Side-chain substitutions in a minibinder for a Chthonomonas zinc-ribbon protein

We begin with a minibinder of 71 residues, folded into three helices and resting against its target, a zinc-ribbon-containing, possibly RNA-binding protein from Chthonomonas. Every structure and every verdict on binding here comes from computation, not experiment.

The starting design: YILTEKEALIMFEAQKDSFRRKVFYGLEKGIKFDRSFLKKIQKNMKKAFKGEGFEVSDEINDKLLIRLLQQ

The target: MQAIAPLESAPLIRQSLALVCWPRVAGEQAAKASRAEMIRNGVLFVRTRSSTWSQELALHKHKLLQKLARLLGPGVVTDIVFRAQGVDGEDPSFPEEEEPTAEELRKVVLTDEEQELLKARLASLASISNARVRQAIAHRLEMEARLYHWRLERGWKACKKCQVLHKTPYALCPLCRLEES

The two are predicted to dock like this:
Amino acid sequence: MQAIAPLESAPLIRQSLALVCWPRVAGEQAAKASRAEMIRNGVLFVRTRSSTWSQELALHKHKLLQKLARLLGPGVVTDIVFRAQGVDGEDPSFPEEEEPTAEELRKVVLTDEEQELLKARLASLASISNARVRQAIAHRLEMEARLYHWRLERGWKACKKCQVLHKTPYALCPLCRLEES
Amino acid sequence: YILTEKEALIMFEAQKDSFRRKVFYGLEKGIKFDRSFLKKIQKNMKKAFKGEGFEVSDEINDKLLIRLLQQ
């Protein structure tokens, strides 16, 4: 059940990663005084605390673009526009998914195919020297295999591209569908 | 315990499905693919590692986010 990695993300998704990478590119001081707000047509819009910060960062635009290209690839972000509008924002509520109880998960019986895949993945952990890390990963692998099986039984569908389970009526999950459209 | 990049990647790959589903679920609820949502995804990954007793640097977490979205 190994998924083949896609060649490239959709331009929108890769450009959106710039919004998160901005603090690393801008540096500690500038990151406290600015925030990447949005990106559109390759142009990154950065909100700054003051007109002074906007002018200072604009002077270094070429270097900032080079750093973004190193992280995200050439041509992803082509320009940066700085606007002095203050730095604030709210985190959206992160919805919770339906999950089985610990008891329901323990009752899951993996098929022979699922068990063989799990065994192969567990065997690959021998190369990890730290026993605590190895044990934690092994536990996670087992839990994830049981979760996958439990969800399949409840009618979730595997995405045709990434094989991750989803409940939409489409063949592709919401993320892969976004990349295709 | 602070995971090495190799350890973090392997632990990430073990639960990648769960991380990607959080993205799907957010998109299904109409959450825009913006900075706030991406930071929430990153926070969720860090929380998952911390729940197992491990920490990851912000640098590694950025790399994991890129890998998560490029499937």

The binder's first helix runs from the target's Val133 and Ile137 to its cysteine-rich region around Val164 and Leu175. The second meets a target loop at Phe94, and the third lies against the target helix bearing Leu17, Val20 and Arg24. Each design is made from, and compared with, the best so far, which we call the reference. Substituted residues always belong to the binder.

Design 1. We put aspartate in place of Glu7 and glutamine in place of Glu28, both in the first helix, and the design comes out behind in the prediction. Position 7 still rests on the target's Val133, but position 28 leaves the target's Pro174 and only grazes its Lys167 and Thr168. That looser fit may be the cost, though the two substitutions cannot be separated.

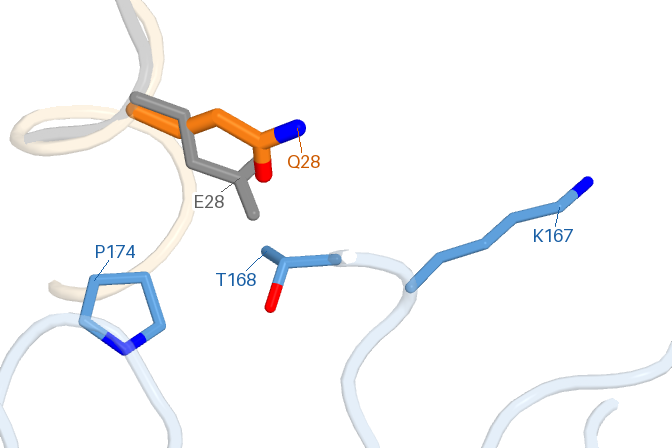
Glutamine (orange) in place of Glu28 (gray), with the target's Lys167, Thr168 and Pro174 in blue. These views use one predicted model apiece and draw its polar contacts as dashes; only those that persist from model to model count as bonds in the text.

Design 2. Asparagine in place of Arg20, in the first helix, leaves the prediction about level, so the reference stays. Arginine lies across the target's Cys162, Val164 and Leu175, while the shorter asparagine reaches only the valine. The extra reach appears dispensable.

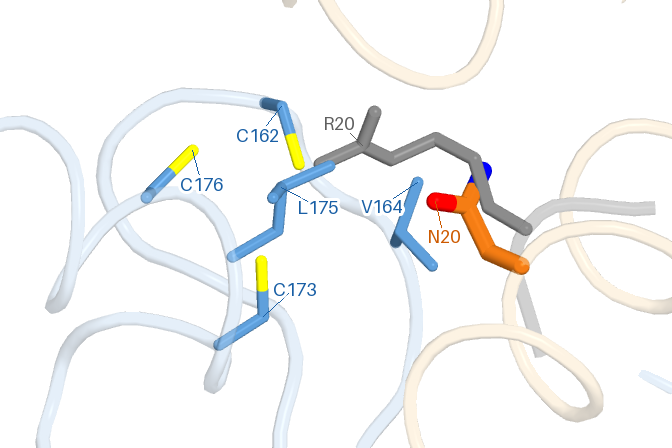
Asparagine in place of Arg20, near the target's Cys162, Val164 and Leu175.

Design 3. With glutamine in place of Ser36, in the second helix, the predicted effect is neutral. Both residues hydrogen-bond to the backbone of the target's Glu90 and touch its Pro92. Glutamine also leans on that glutamate, to no evident benefit.

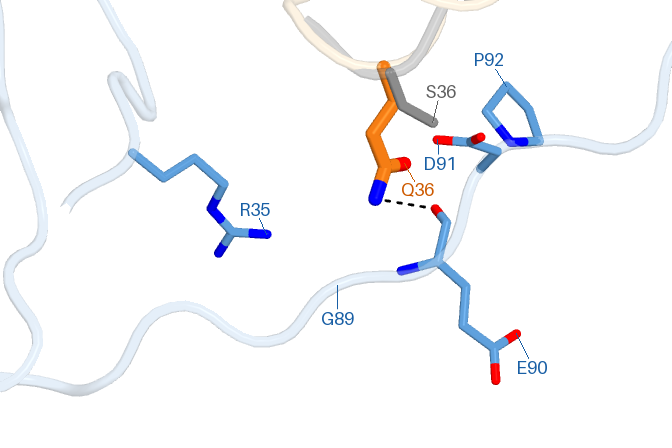
Glutamine in place of Ser36, beside the target's Glu90, Asp91 and Pro92.

Design 4. Next comes isoleucine in place of Met11, in the first helix, and the predicted effect is negative. Isoleucine keeps methionine's contact with the target's Ile137 and adds its Val133, so the contacts do not explain the result. Perhaps a flexible, unbranched chain fits this hydrophobic patch better than one branched close to the backbone.

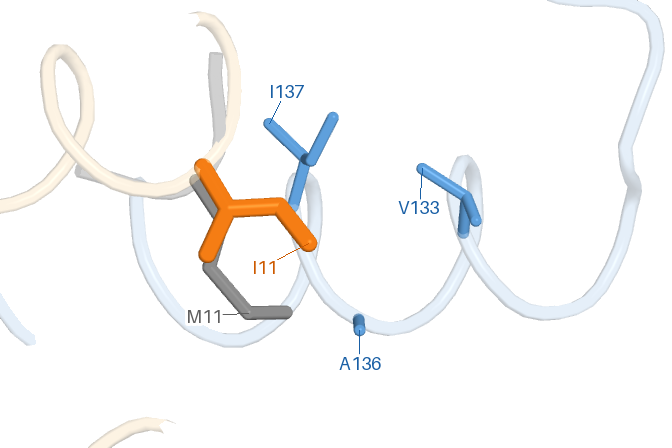
Isoleucine in place of Met11, with the target's Val133, Ala136 and Ile137.

Design 5. Valine in place of Ala14 and arginine in place of Tyr25, both in the first helix, come out about even in the prediction. Alanine touches the target's Leu141, and valine extends to its Ile137 and Arg140. Arginine, like tyrosine, follows the target loop from Pro95 to Glu97 and hydrogen-bonds to its backbone, which suggests that either long side chain can serve.

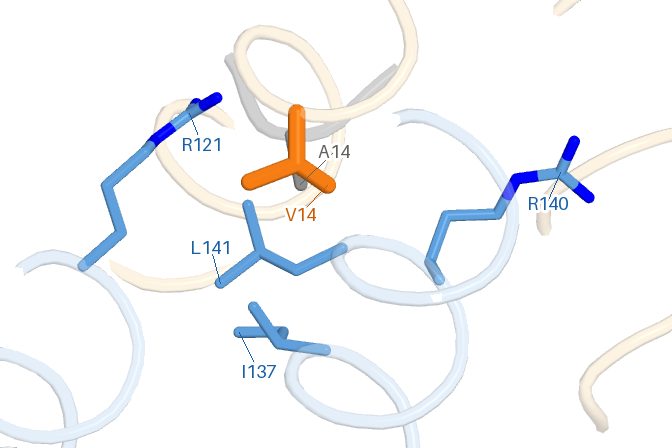
Valine in place of Ala14, with the target's Ile137, Arg140 and Leu141.

Design 6. On the same helix we try arginine in place of Ala14 and tryptophan in place of Val23. This design comes out far behind in the prediction. The original residues sit against the target's Leu141 and Leu175, respectively, but the variant cannot be placed reliably, so we have no new contacts to read. Crowding by either large side chain is a plausible cause.

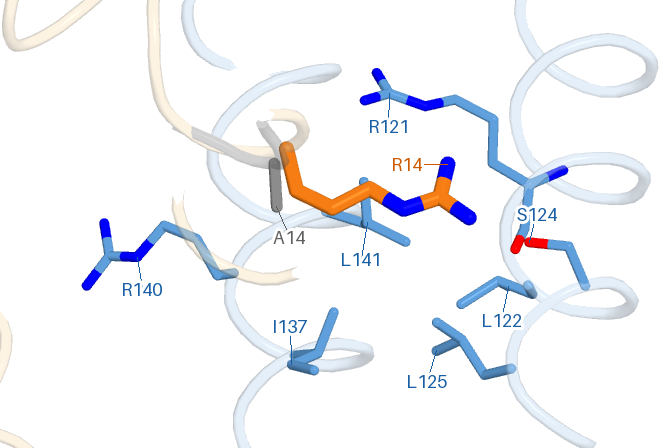
Arginine in place of Ala14, laid onto the reference's pose near the target's Leu125, Ile137 and Leu141.

Design 7. For glutamate in place of Arg21 and tyrosine in place of Leu27, again in the first helix, the predicted effect is strongly negative. Arginine forms a salt bridge with the target's Glu97 while sitting near its like-charged Arg151. Glutamate pairs with that target arginine instead. Tyrosine keeps the target's Pro174 but trades its Leu175 for Leu178. Either substitution could be responsible, and a new salt bridge is evidently no guarantee of progress.

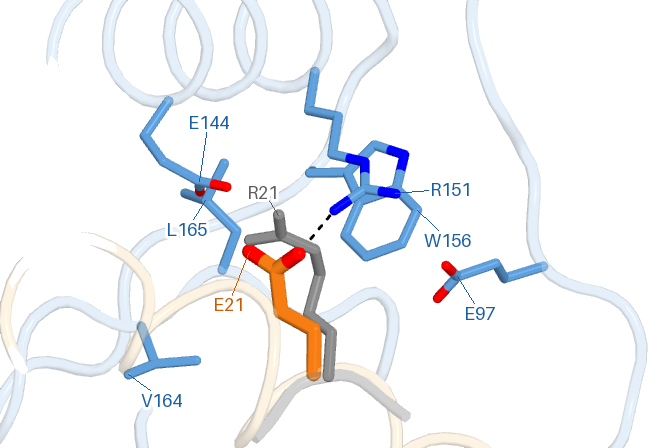
Glutamate in place of Arg21, among the target's Glu97, Arg151 and Trp156.

Design 8. Leucine in place of Arg20, together with aspartate in place of Phe37 in the second helix, makes little predicted difference. Of arginine's partners, leucine retains only the target's Val164. Aspartate still touches the target's Phe94, so an aromatic partner for that ring seems unnecessary here, at least in this pairing.

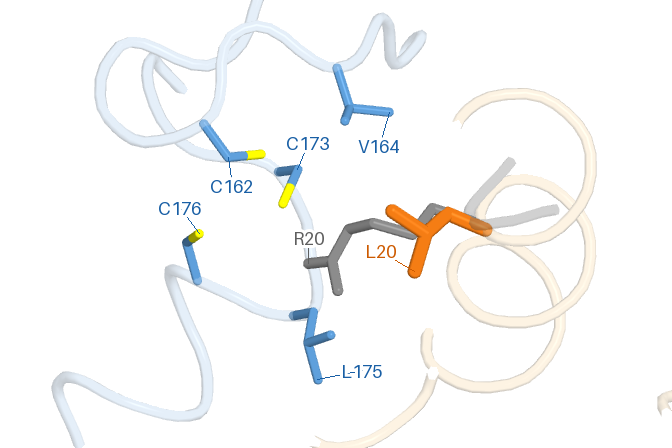
Leucine in place of Arg20, near the target's Cys162, Val164 and Leu175.

Design 9. We put glutamine in place of Glu59, in the third helix, and leucine in place of Gln71, at the chain's end. The prediction is essentially unchanged. Position 59 draws back from the target's Arg24, and position 71 only skims the target in either form. Our reference is still the starting design.

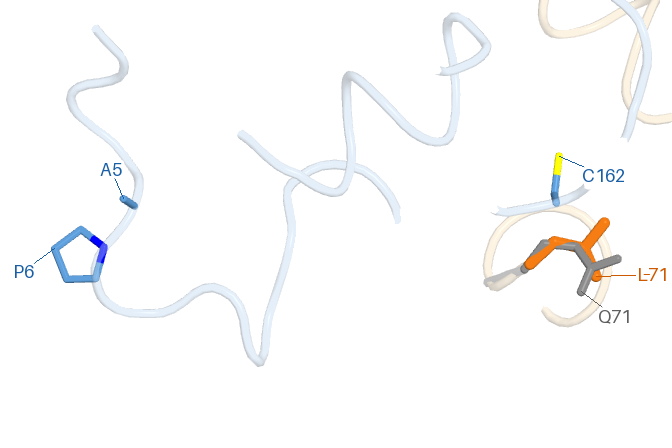
Leucine in place of Gln71, with the target's Ala5, Pro6 and Cys162.

Design 10. With leucine in place of Phe33, in the loop after the first helix, and leucine in place of Asp62, in the third, the design comes out ahead in the prediction. Phenylalanine lies against the target's Ile13 and Ser16, and its replacement makes a backbone hydrogen bond with that serine. Position 62 gives up a salt bridge to the target's Arg24 and settles against its Val20, Cys21 and Arg24. A nonpolar side chain plausibly suits that partly hydrophobic surface, although neither substitution is tested alone. Both carry forward in the new reference.

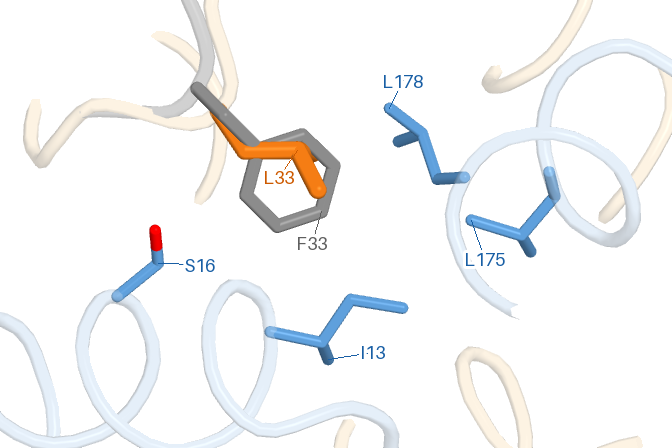
Leucine in place of Phe33, with the target's Ile13, Ser16, Leu175 and Leu178.

Design 11. Lysine in place of Arg20 and glutamine in place of Ile31 have a neutral predicted effect. Lysine holds the target's Val164 but loses its Cys162 and Leu175. Glutamine, in the loop after the first helix, scarcely reaches the target's Pro95, where isoleucine rests. Neither loss seems to matter much.

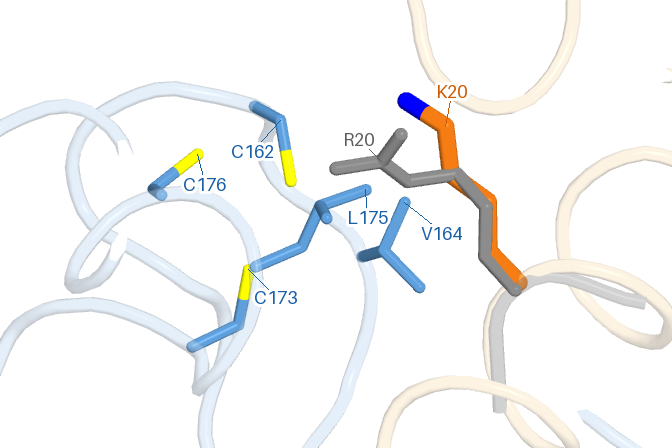
Lysine in place of Arg20, near the target's Cys162, Val164 and Leu175.

Design 12. Now take alanine in place of Ser18 and glutamate in place of Lys39, in the first and second helices. The design comes out level in the prediction. Alanine cannot make serine's hydrogen bond to the target's Glu144, and glutamate finds no lasting partner where lysine touches the target's Val20. Either these contacts contribute little, or new ones elsewhere compensate.

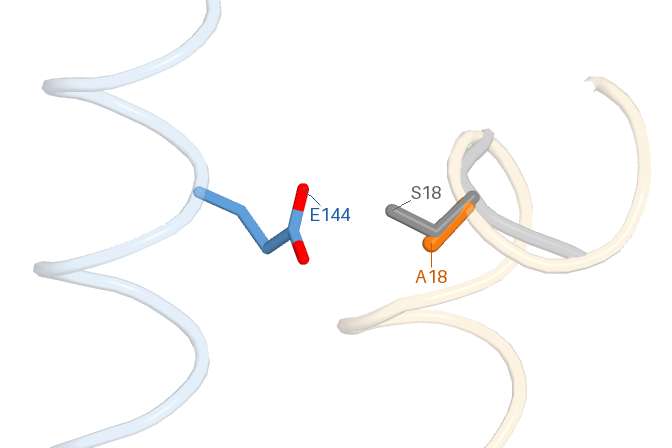
Alanine in place of Ser18 beside the target's Glu144, with the reference laid onto the new pose.

Design 13. Valine in place of Arg21, with glutamate in place of Ile41 in the second helix, has a large negative predicted effect. In the reference, arginine pairs with the target's Glu97 and lies against its Trp156, while isoleucine touches its Phe94. The variant yields no trustworthy arrangement. Losing arginine's reach and charge could be to blame, as could putting a charge at a hydrophobic position.

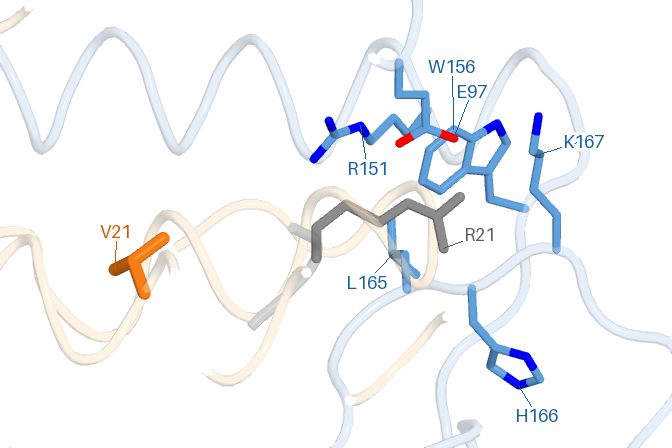
Valine in place of Arg21, laid onto the reference's pose near the target's Glu97, Arg151 and Trp156.

Design 14. Lysine in place of Arg20, this time alone, leaves the prediction about where it is. Again the target's Cys162 and Leu175 drop away from this position and its Val164 remains. Asparagine, leucine and lysine all point to a tolerant site.

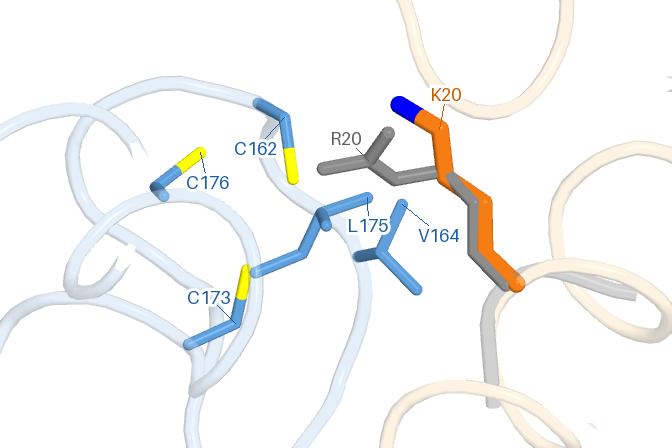
Lysine in place of Arg20, with the target's Cys162, Val164, Cys173 and Leu175.

Design 15. With serine in place of Phe24, in the first helix, the predicted effect is positive. The ring spreads over the target's Val164, His166, Cys173, Pro174 and Leu175. Serine keeps the proline contact and hydrogen-bonds to the backbone of the target's Leu175. We might infer that the accessible backbone here suits a small polar group better than a bulky ring. This design becomes the reference.

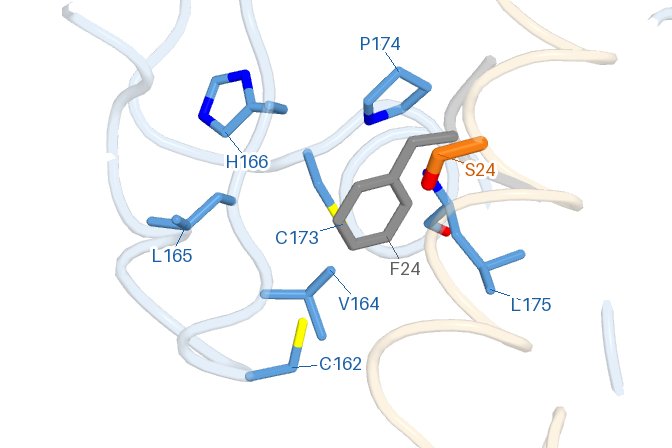
Serine in place of Phe24, with the target's Val164, His166, Pro174 and Leu175.

Design 16. Lysine in place of Arg21 comes out behind in the prediction. It preserves both the salt bridge to the target's Glu97 and the contact with its Trp156, and also touches its Arg151. Positive charge alone therefore seems insufficient. Arginine's flat guanidinium group may fit better beside the tryptophan, though the contacts do not settle this.

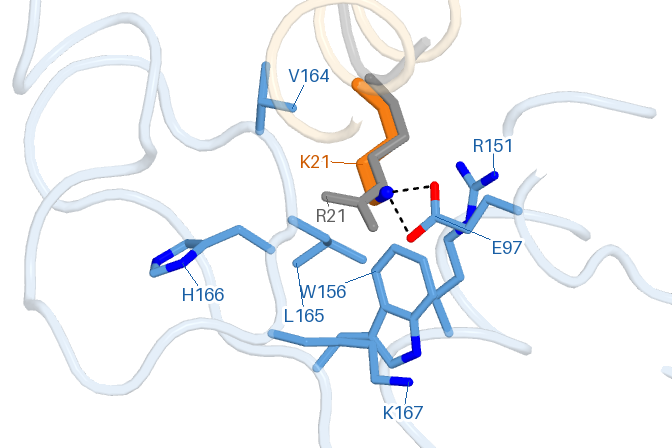
Lysine in place of Arg21, among the target's Glu97, Arg151 and Trp156.

Design 17. For methionine in place of Arg21, the predicted effect is negative. Methionine lies against the target's Glu97, Arg151, Trp156 and Val164 but cannot form arginine's salt bridge. Taken with the other substitutions here, this suggests that the site prefers arginine's combination of charge and shape.

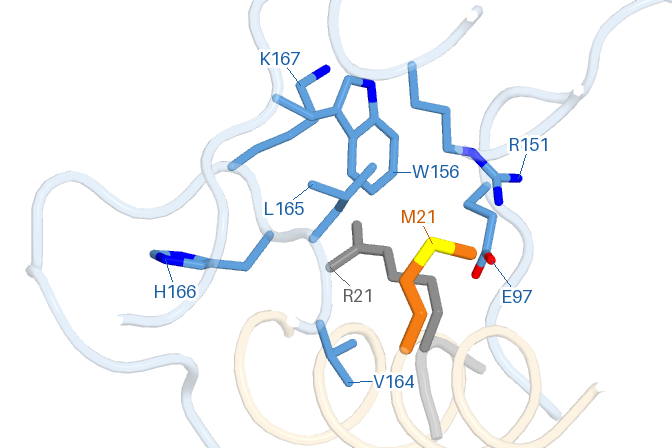
Methionine in place of Arg21, among the target's Glu97, Arg151, Trp156 and Val164.

The best overall is design 15, which comes out far ahead of the start in the prediction. It carries serine in place of Phe24, leucine in place of Phe33 and leucine in place of Asp62.

Its sequence: YILTEKEALIMFEAQKDSFRRKVSYGLEKGIKLDRSFLKKIQKNMKKAFKGEGFEVSDEINLKLLIRLLQQ

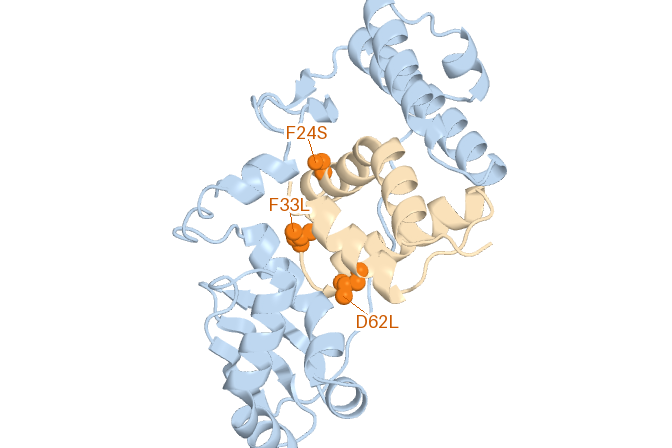
The whole final complex, with the target in pale blue, the binder in pale orange and the side chains that differ from the start as orange spheres.

So what does this target want from a binder? Along the first helix, the predictions favor methionine over isoleucine at position 11, against the target's Ile137, and arginine at 21, engaging its Glu97 and Trp156. At 24 they favor a small, hydrogen-bonding serine beside the backbone of the target's Leu175. They also favor leucines at 33 and 62, taken as a pair, against the target helix running from Ile13 to Arg24. Binder positions 20 and 36 tolerate the substitutions tried, as do 18, 25, 31, 37, 39, 59 and 71 within their pairings.

The predictions argue against replacing the binder's Arg21, even with lysine, and against bulky residues at 14 and 23 together. Aspartate at 7 with glutamine at 28 is also disfavored. Tyrosine at 27 and glutamate at 41 remain in doubt, since each appears only alongside the loss of that arginine. Across the series, predicted binding seems to depend more on how well a side chain suits its surroundings than on how much of the target it touches.